The binder covered a mostly helical face of a DUF1311 domain-containing protein from Enterobacteriaceae. Aliphatic, aromatic and charged side chains lay along this surface, with loops at either end. The binder itself was an 82-residue minibinder of three helices. Nothing was tested at the bench, so all structures and effects on binding described here are model predictions.

Target sequence: MKLNIILSTLLLTVSCAGSAASFDCHRATGTDEKTICTDRQLSELDTEMAIKYHWLKGLAGMGVAGEMEDTQRAWLKKRQSCGSDSACLRTRYRQRIQALDKIYDSIPGPVI

Starting binder sequence: DDDEKAARISRLKEKLFIIEKKIEEKLEKKGLDRQVEFFADFFDFFIEKFAKKYKDNPEELIEKLEKLIRVLEEILDLLANQ

Co-folded model of the target and the binder:
Amino acid sequence: MKLNIILSTLLLTVSCAGSAASFDCHRATGTDEKTICTDRQLSELDTEMAIKYHWLKGLAGMGVAGEMEDTQRAWLKKRQSCGSDSACLRTRYRQRIQALDKIYDSIPGPVI
Amino acid sequence: DDDEKAARISRLKEKLFIIEKKIEEKLEKKGLDRQVEFFADFFDFFIEKFAKKYKDNPEELIEKLEKLIRVLEEILDLLANQ
Repeated sequence: MKLNIILSTLLLTVSCAGSAASFDCHRATGTDEKTICTDRQLSELDTEMAIKYHWLKGLAGMGVAGEMEDTQRAWLKKRQSCGSDSACLRTRYRQRIQALDKIYDSIPGPVI
Repeated sequence: DDDEKAARISRLKEKLFIIEKKIEEKLEKKGLDRQVEFFADFFDFFIEKFAKKYKDNPEELIEKLEKLIRVLEEILDLLANQ
């Protein structure tokens, strides 16, 4: 005789399914954020985006860094509009990563 | 002098590789193997680009390596808080 039901319930409550580098999953309030935290692929895309964003912004001059902050803010609103639609969220993340990769390809040009 | 700058560049590269490994360890602990791969590629790409662009300008290379250290320390802190 096994108590699998109790163990399963505890695993769901203890397991923080995803992590995100750009926000704290324990304090997530938006439906987009909650969806990202429960989807491994979205969590991985968020981590890649956050690392690239901070890397490139940290090496950029003040003008480019400010532009990156503005475009990140605008992108976050677009991500929010996806709600819980995982395909929409994946598209938003891949598009943002592609935009960051274009900045990356211009280095060590005028950006750095 | 040139010997002093070369020694400083060597120490900065050593510190960068240590921080890079710490970031990889954090990503590995989270099971983020794909992210380990892209991060290592990203790091190698930047080190190679800096070495190529500033090969005749050690003062600028030193400045860029110091800036990259601060950026990687920020990324390491970002990953530690999750």

The first design introduced Q35->Y in the binder's second helix, where the glutamine had grazed target E44 and E48. It ranked lower than the start. The tyrosine lay against E48 and hydrogen-bonded to it, but binder K30 and I75 lost their contacts with target R40 and I51, which may have outweighed the gain.

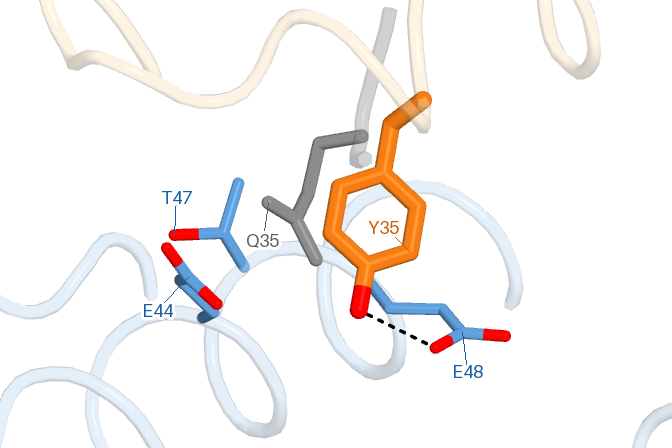
Q35->Y beside target E44, T47 and E48, with the old side chain gray, the new one orange and target residues blue. In every panel, a dashed line is a polar contact in that particular model; the text follows the consensus of the predictions, so the two can differ.

The C-terminal glutamine, which rested against target A20, was shortened by Q82->N. Computed binding went up, and this became the best design so far. The asparagine hydrogen-bonded to the backbone of target A21 and D24 and lay against A21, F23 and D24. The shorter side chain probably placed its amide where the loop's main chain could meet it.

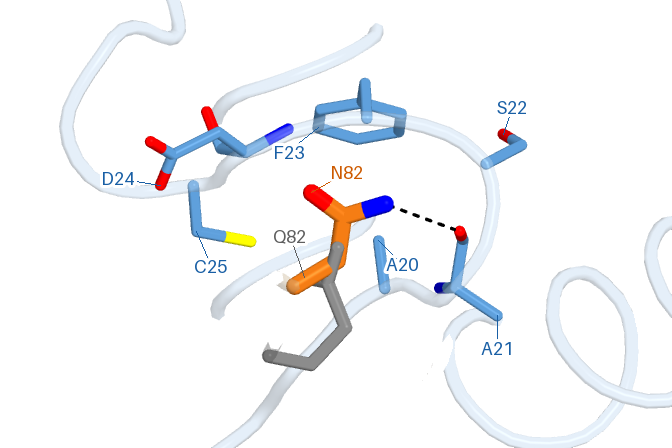
Q82->N beside the target loop from A20 to C25.

With N82 in place, V71->A trimmed a third-helix valine that touched target W55 and G58. Predicted affinity was essentially unchanged, and the valine was kept. Alanine only brushed H54, W55 and G58, but binder E74 and I75 gained contact with target H54, perhaps compensating.

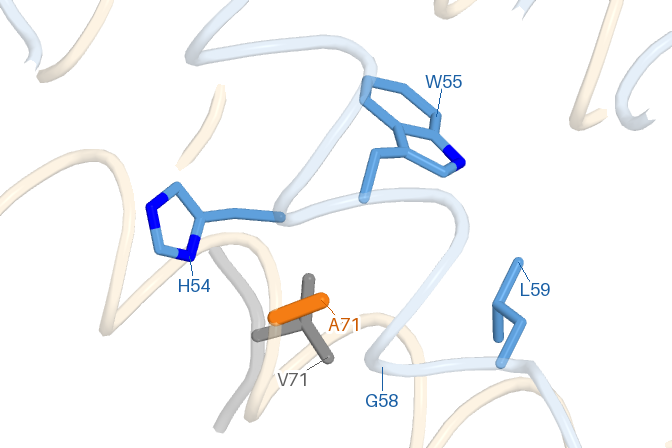
V71->A near target H54, W55, G58 and L59.

F46->T replaced a second-helix ring that spanned target W55, L59, Y104, I107 and I112. The design ranked about level with the best so far and was not adopted. Threonine retained only W55, while binder F42 picked up target L56. The ring's broad reach was apparently dispensable.

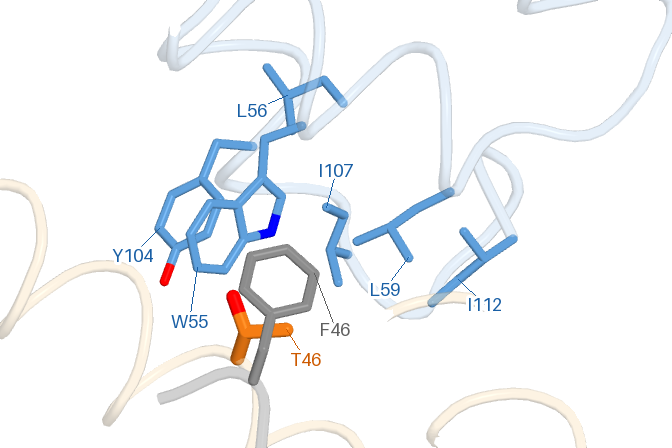
F46->T among target W55, L59, Y104, I107 and I112.

Earlier in that helix, F38->Y added a hydroxyl to a ring lying across target E48, I51 and K52. The modelled interface deteriorated sharply. Tyrosine kept only K52, suggesting that accommodating the polar group drew the ring away from I51 and E48.

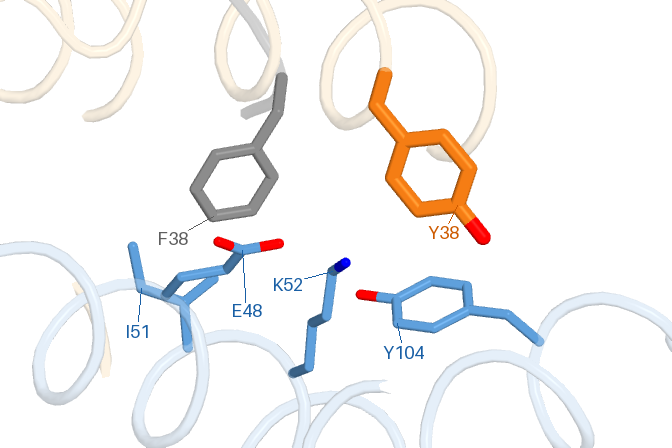
F38->Y near target E48, I51, K52 and Y104.

L78->N put an amide in place of a third-helix leucine that contacted target A21 and H54. The calculation strongly disfavored it. Although asparagine hydrogen-bonded to H54, the binder shifted, and its F46 and K49 lost contacts near the target's C-terminus. The leucine's nonpolar bulk probably helped seat the helix in a way that a hydrogen bond could not.

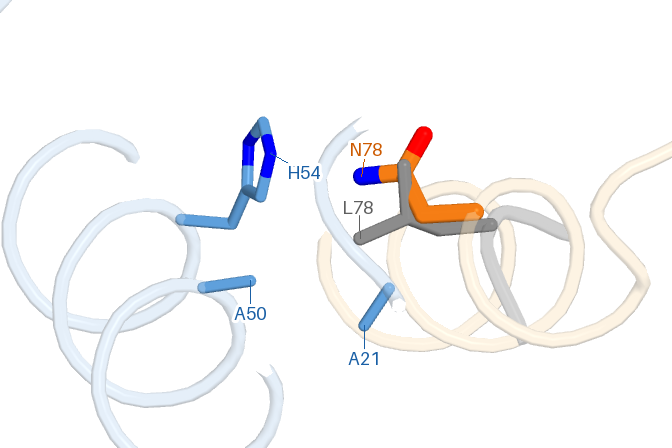
L78->N near target A21, A50 and H54.

In the middle of the second helix, F42 touched target W55 and Y104. With F42->V, predicted affinity decreased steeply. Valine reached W55 alone, and binder F46 and K49 again lost contacts near the target's C-terminus. A small branched side chain was likely unable to bridge the target's aromatic residues.

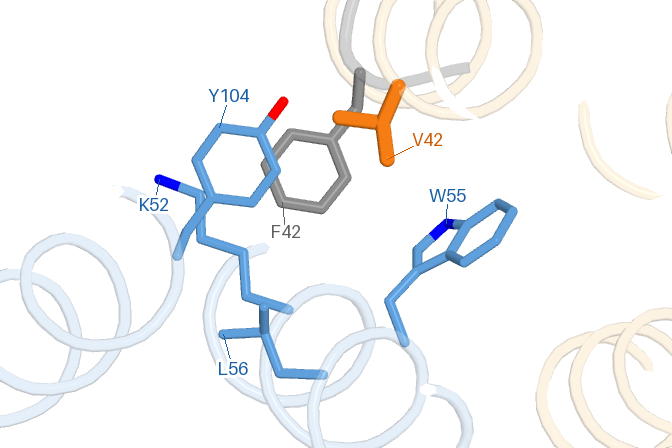
F42->V among target K52, W55, L56 and Y104.

L68->Y enlarged a third-helix residue nestled against target W55 and L59. This design ranked far lower. Tyrosine retained both partners and hydrogen-bonded to W55, yet binder Q35 lost target T47 and K49 lost I107 and P108. The larger ring may have disturbed the fit of the neighboring helix.

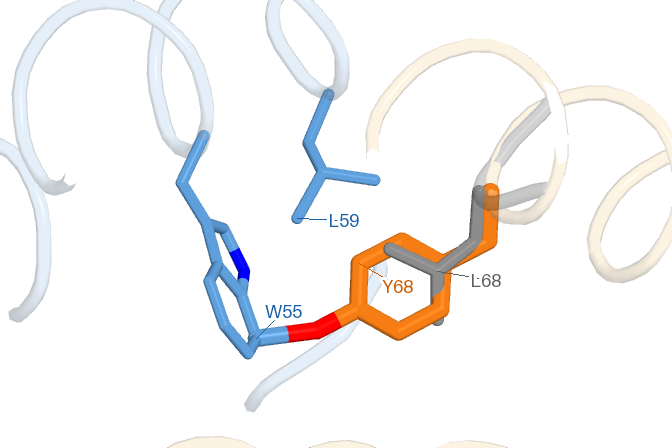
L68->Y against target W55 and L59.

In the loop between the first two helices, G31->P altered a glycine whose backbone hydrogen-bonded to target R40. Computed binding went down markedly. Proline touched R40, but the hydrogen bond was gone, plausibly because its rigid ring could not adopt the backbone shape that glycine allowed.

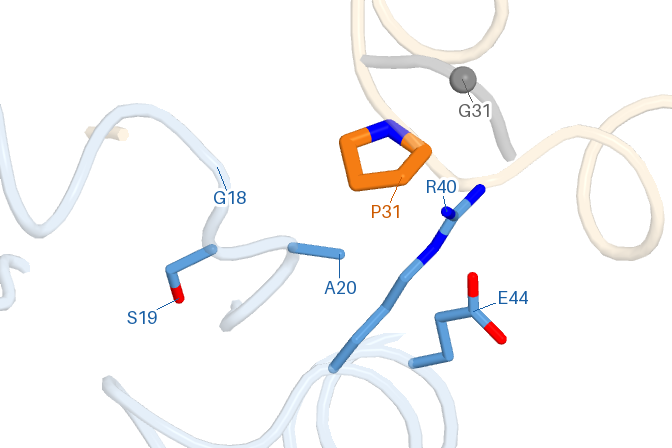
G31->P near target S19, A20, R40 and E44.

F46->M offered a flexible side chain in place of the ring that covered target W55, L59, Y104, I107 and I112. The mutation was heavily disfavored by the calculation. Methionine touched W55 and P110, and binder K67 lost target L59. Since threonine had been tolerated, loss of the ring could not alone account for this, and the contacts offered no clear explanation.

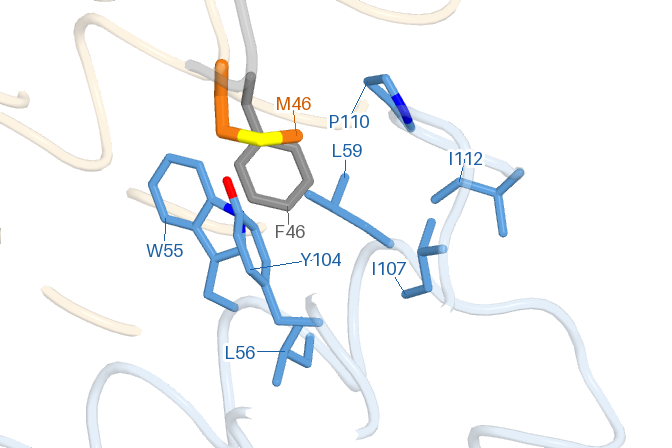
F46->M among target W55, L59, Y104, I107, P110 and I112.

K49->E reversed the charge of a second-helix lysine that lay along target I107 and P108. Computed binding held roughly steady, and the lysine stayed. Glutamate made only glancing contact with P108, which implied that neither the positive charge nor the lysine's contacts were essential.

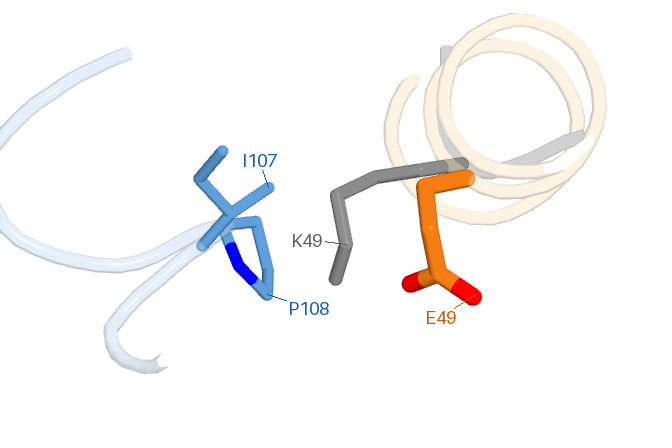
K49->E beside target I107 and P108.

The same lysine, with its contacts to I107 and P108, was next exchanged through K49->V. Predicted affinity decreased greatly. Valine skimmed target P110, while binder Q35 lost E44 and T47 and N82 lost F23. Lysine and glutamate both suit an exposed helical position, so valine's hydrophobicity and weaker helix preference may have been responsible.

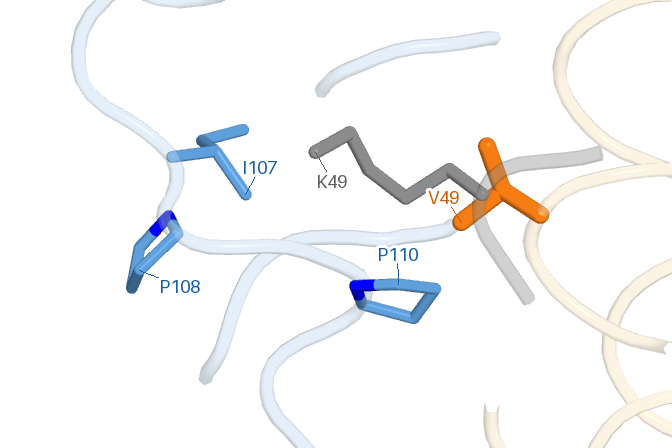
K49->V near target I107, P108 and P110.

L78->Y placed an aromatic ring where leucine had met target A21 and H54. The design ranked far below the best so far, and the model could not place the binder reliably, leaving no contacts to interpret. Together with the asparagine result, this suggested a site suited to a medium-sized aliphatic side chain.

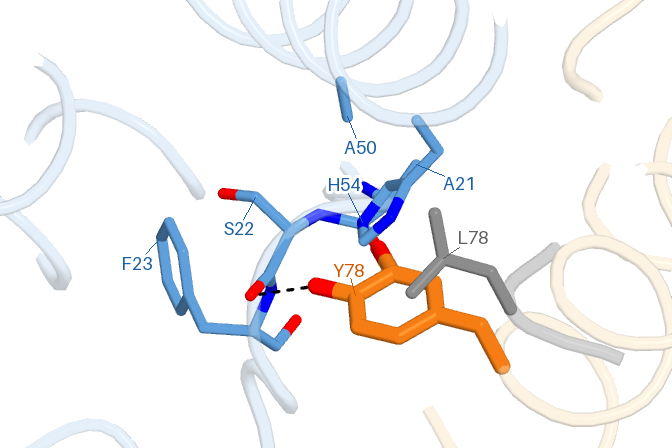
L78->Y near target A21, F23, A50 and H54.

Back in the first loop, L32->Y replaced a leucine touching target E44 and T47. The ranking hardly moved, and the leucine was retained. Tyrosine spread over R40, S43, E44 and T47 and hydrogen-bonded to the backbone of S19, but binder Q35 and K49 lost contacts, possibly cancelling the benefit.

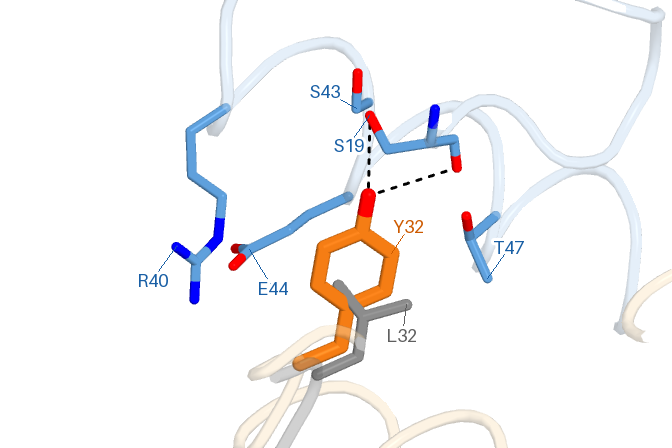
L32->Y among target S19, R40, S43, E44 and T47.

F45->E introduced a charge into the second helix, where the phenylalanine had leaned on target Y104 and I107. The modelled interface improved, and the mutation was carried forward alongside N82. Glutamate scarcely reached Y104, while binder L32 gained target R40 and V71 gained L59. A polar residue may have suited this edge position and let the binder settle, although its own contacts did not explain the gain.

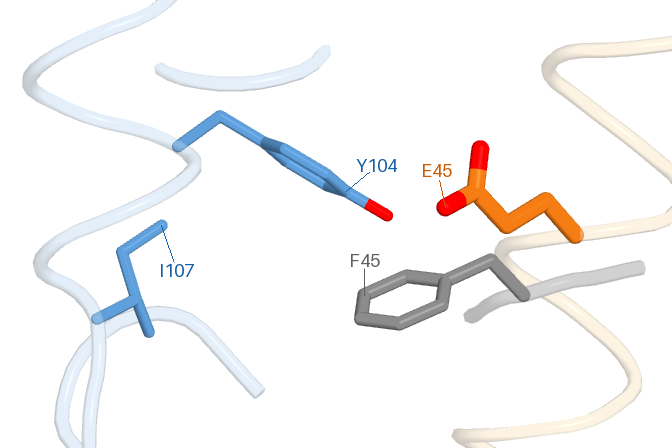
F45->E beside target Y104 and I107.

I19->L changed a first-helix residue that had no persistent contact with the target. Predicted affinity stayed about the same, and the mutation was set aside. Leucine was likewise out of steady contact, as might be expected of a conservative exchange away from the interface.

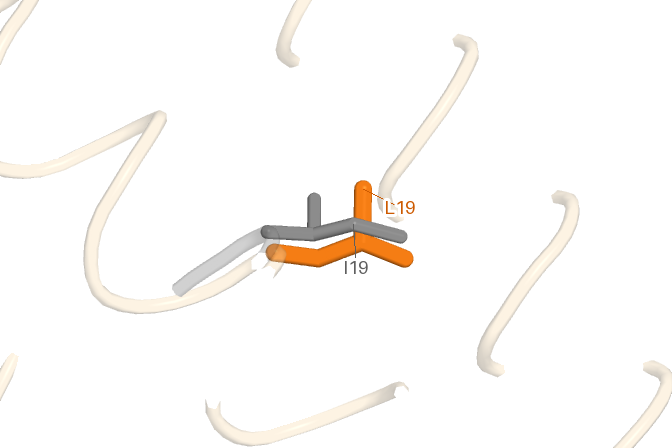
I19->L, with no target residue near enough to be drawn.

The best design overall combined Q82->N and F45->E. It ranked far higher than the start, and its interface was predicted with confidence.

Final binder sequence: DDDEKAARISRLKEKLFIIEKKIEEKLEKKGLDRQVEFFADFFDEFIEKFAKKYKDNPEELIEKLEKLIRVLEEILDLLANN

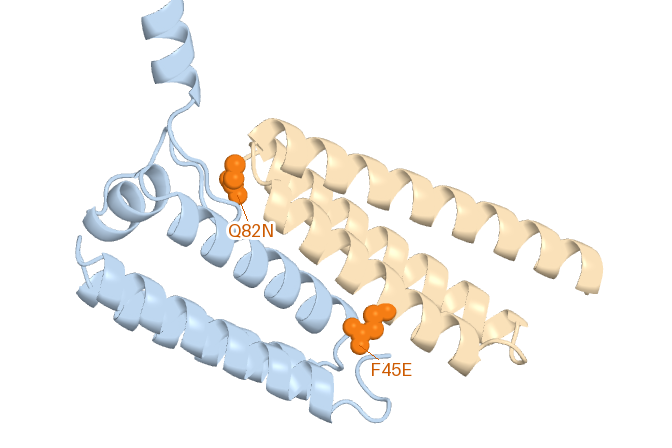
The final complex, with the target pale blue, the binder pale orange and the side chains of Q82->N and F45->E as orange spheres.

For this target, the predictions favored a hydrophobic core built around W55 and its neighbors I51, L59 and Y104. Binder F38 and F42 were best left as phenylalanines, and L68 and L78 as leucines. F39, F43, L72 and I75 also lined W55 but were never varied. At the margins, the calculation favored a flexible glycine at binder position 31, whose backbone met target R40, a short amide at 82 against the backbone of the A21 loop, and glutamate over phenylalanine at 45. Binder positions 32 and 71 each accepted a change of size, 46 accepted threonine but not methionine, and 49 accepted either charge but not valine.

The predictions argued against shrinking F42, putting proline at 31, or introducing tyrosine at 35, 38, 68 or 78. New hydrogen bonds at 35, 68 and 78 all accompanied lower computed binding. Polar changes were favored at the rim of the interface, provided the nonpolar fit at its center was preserved.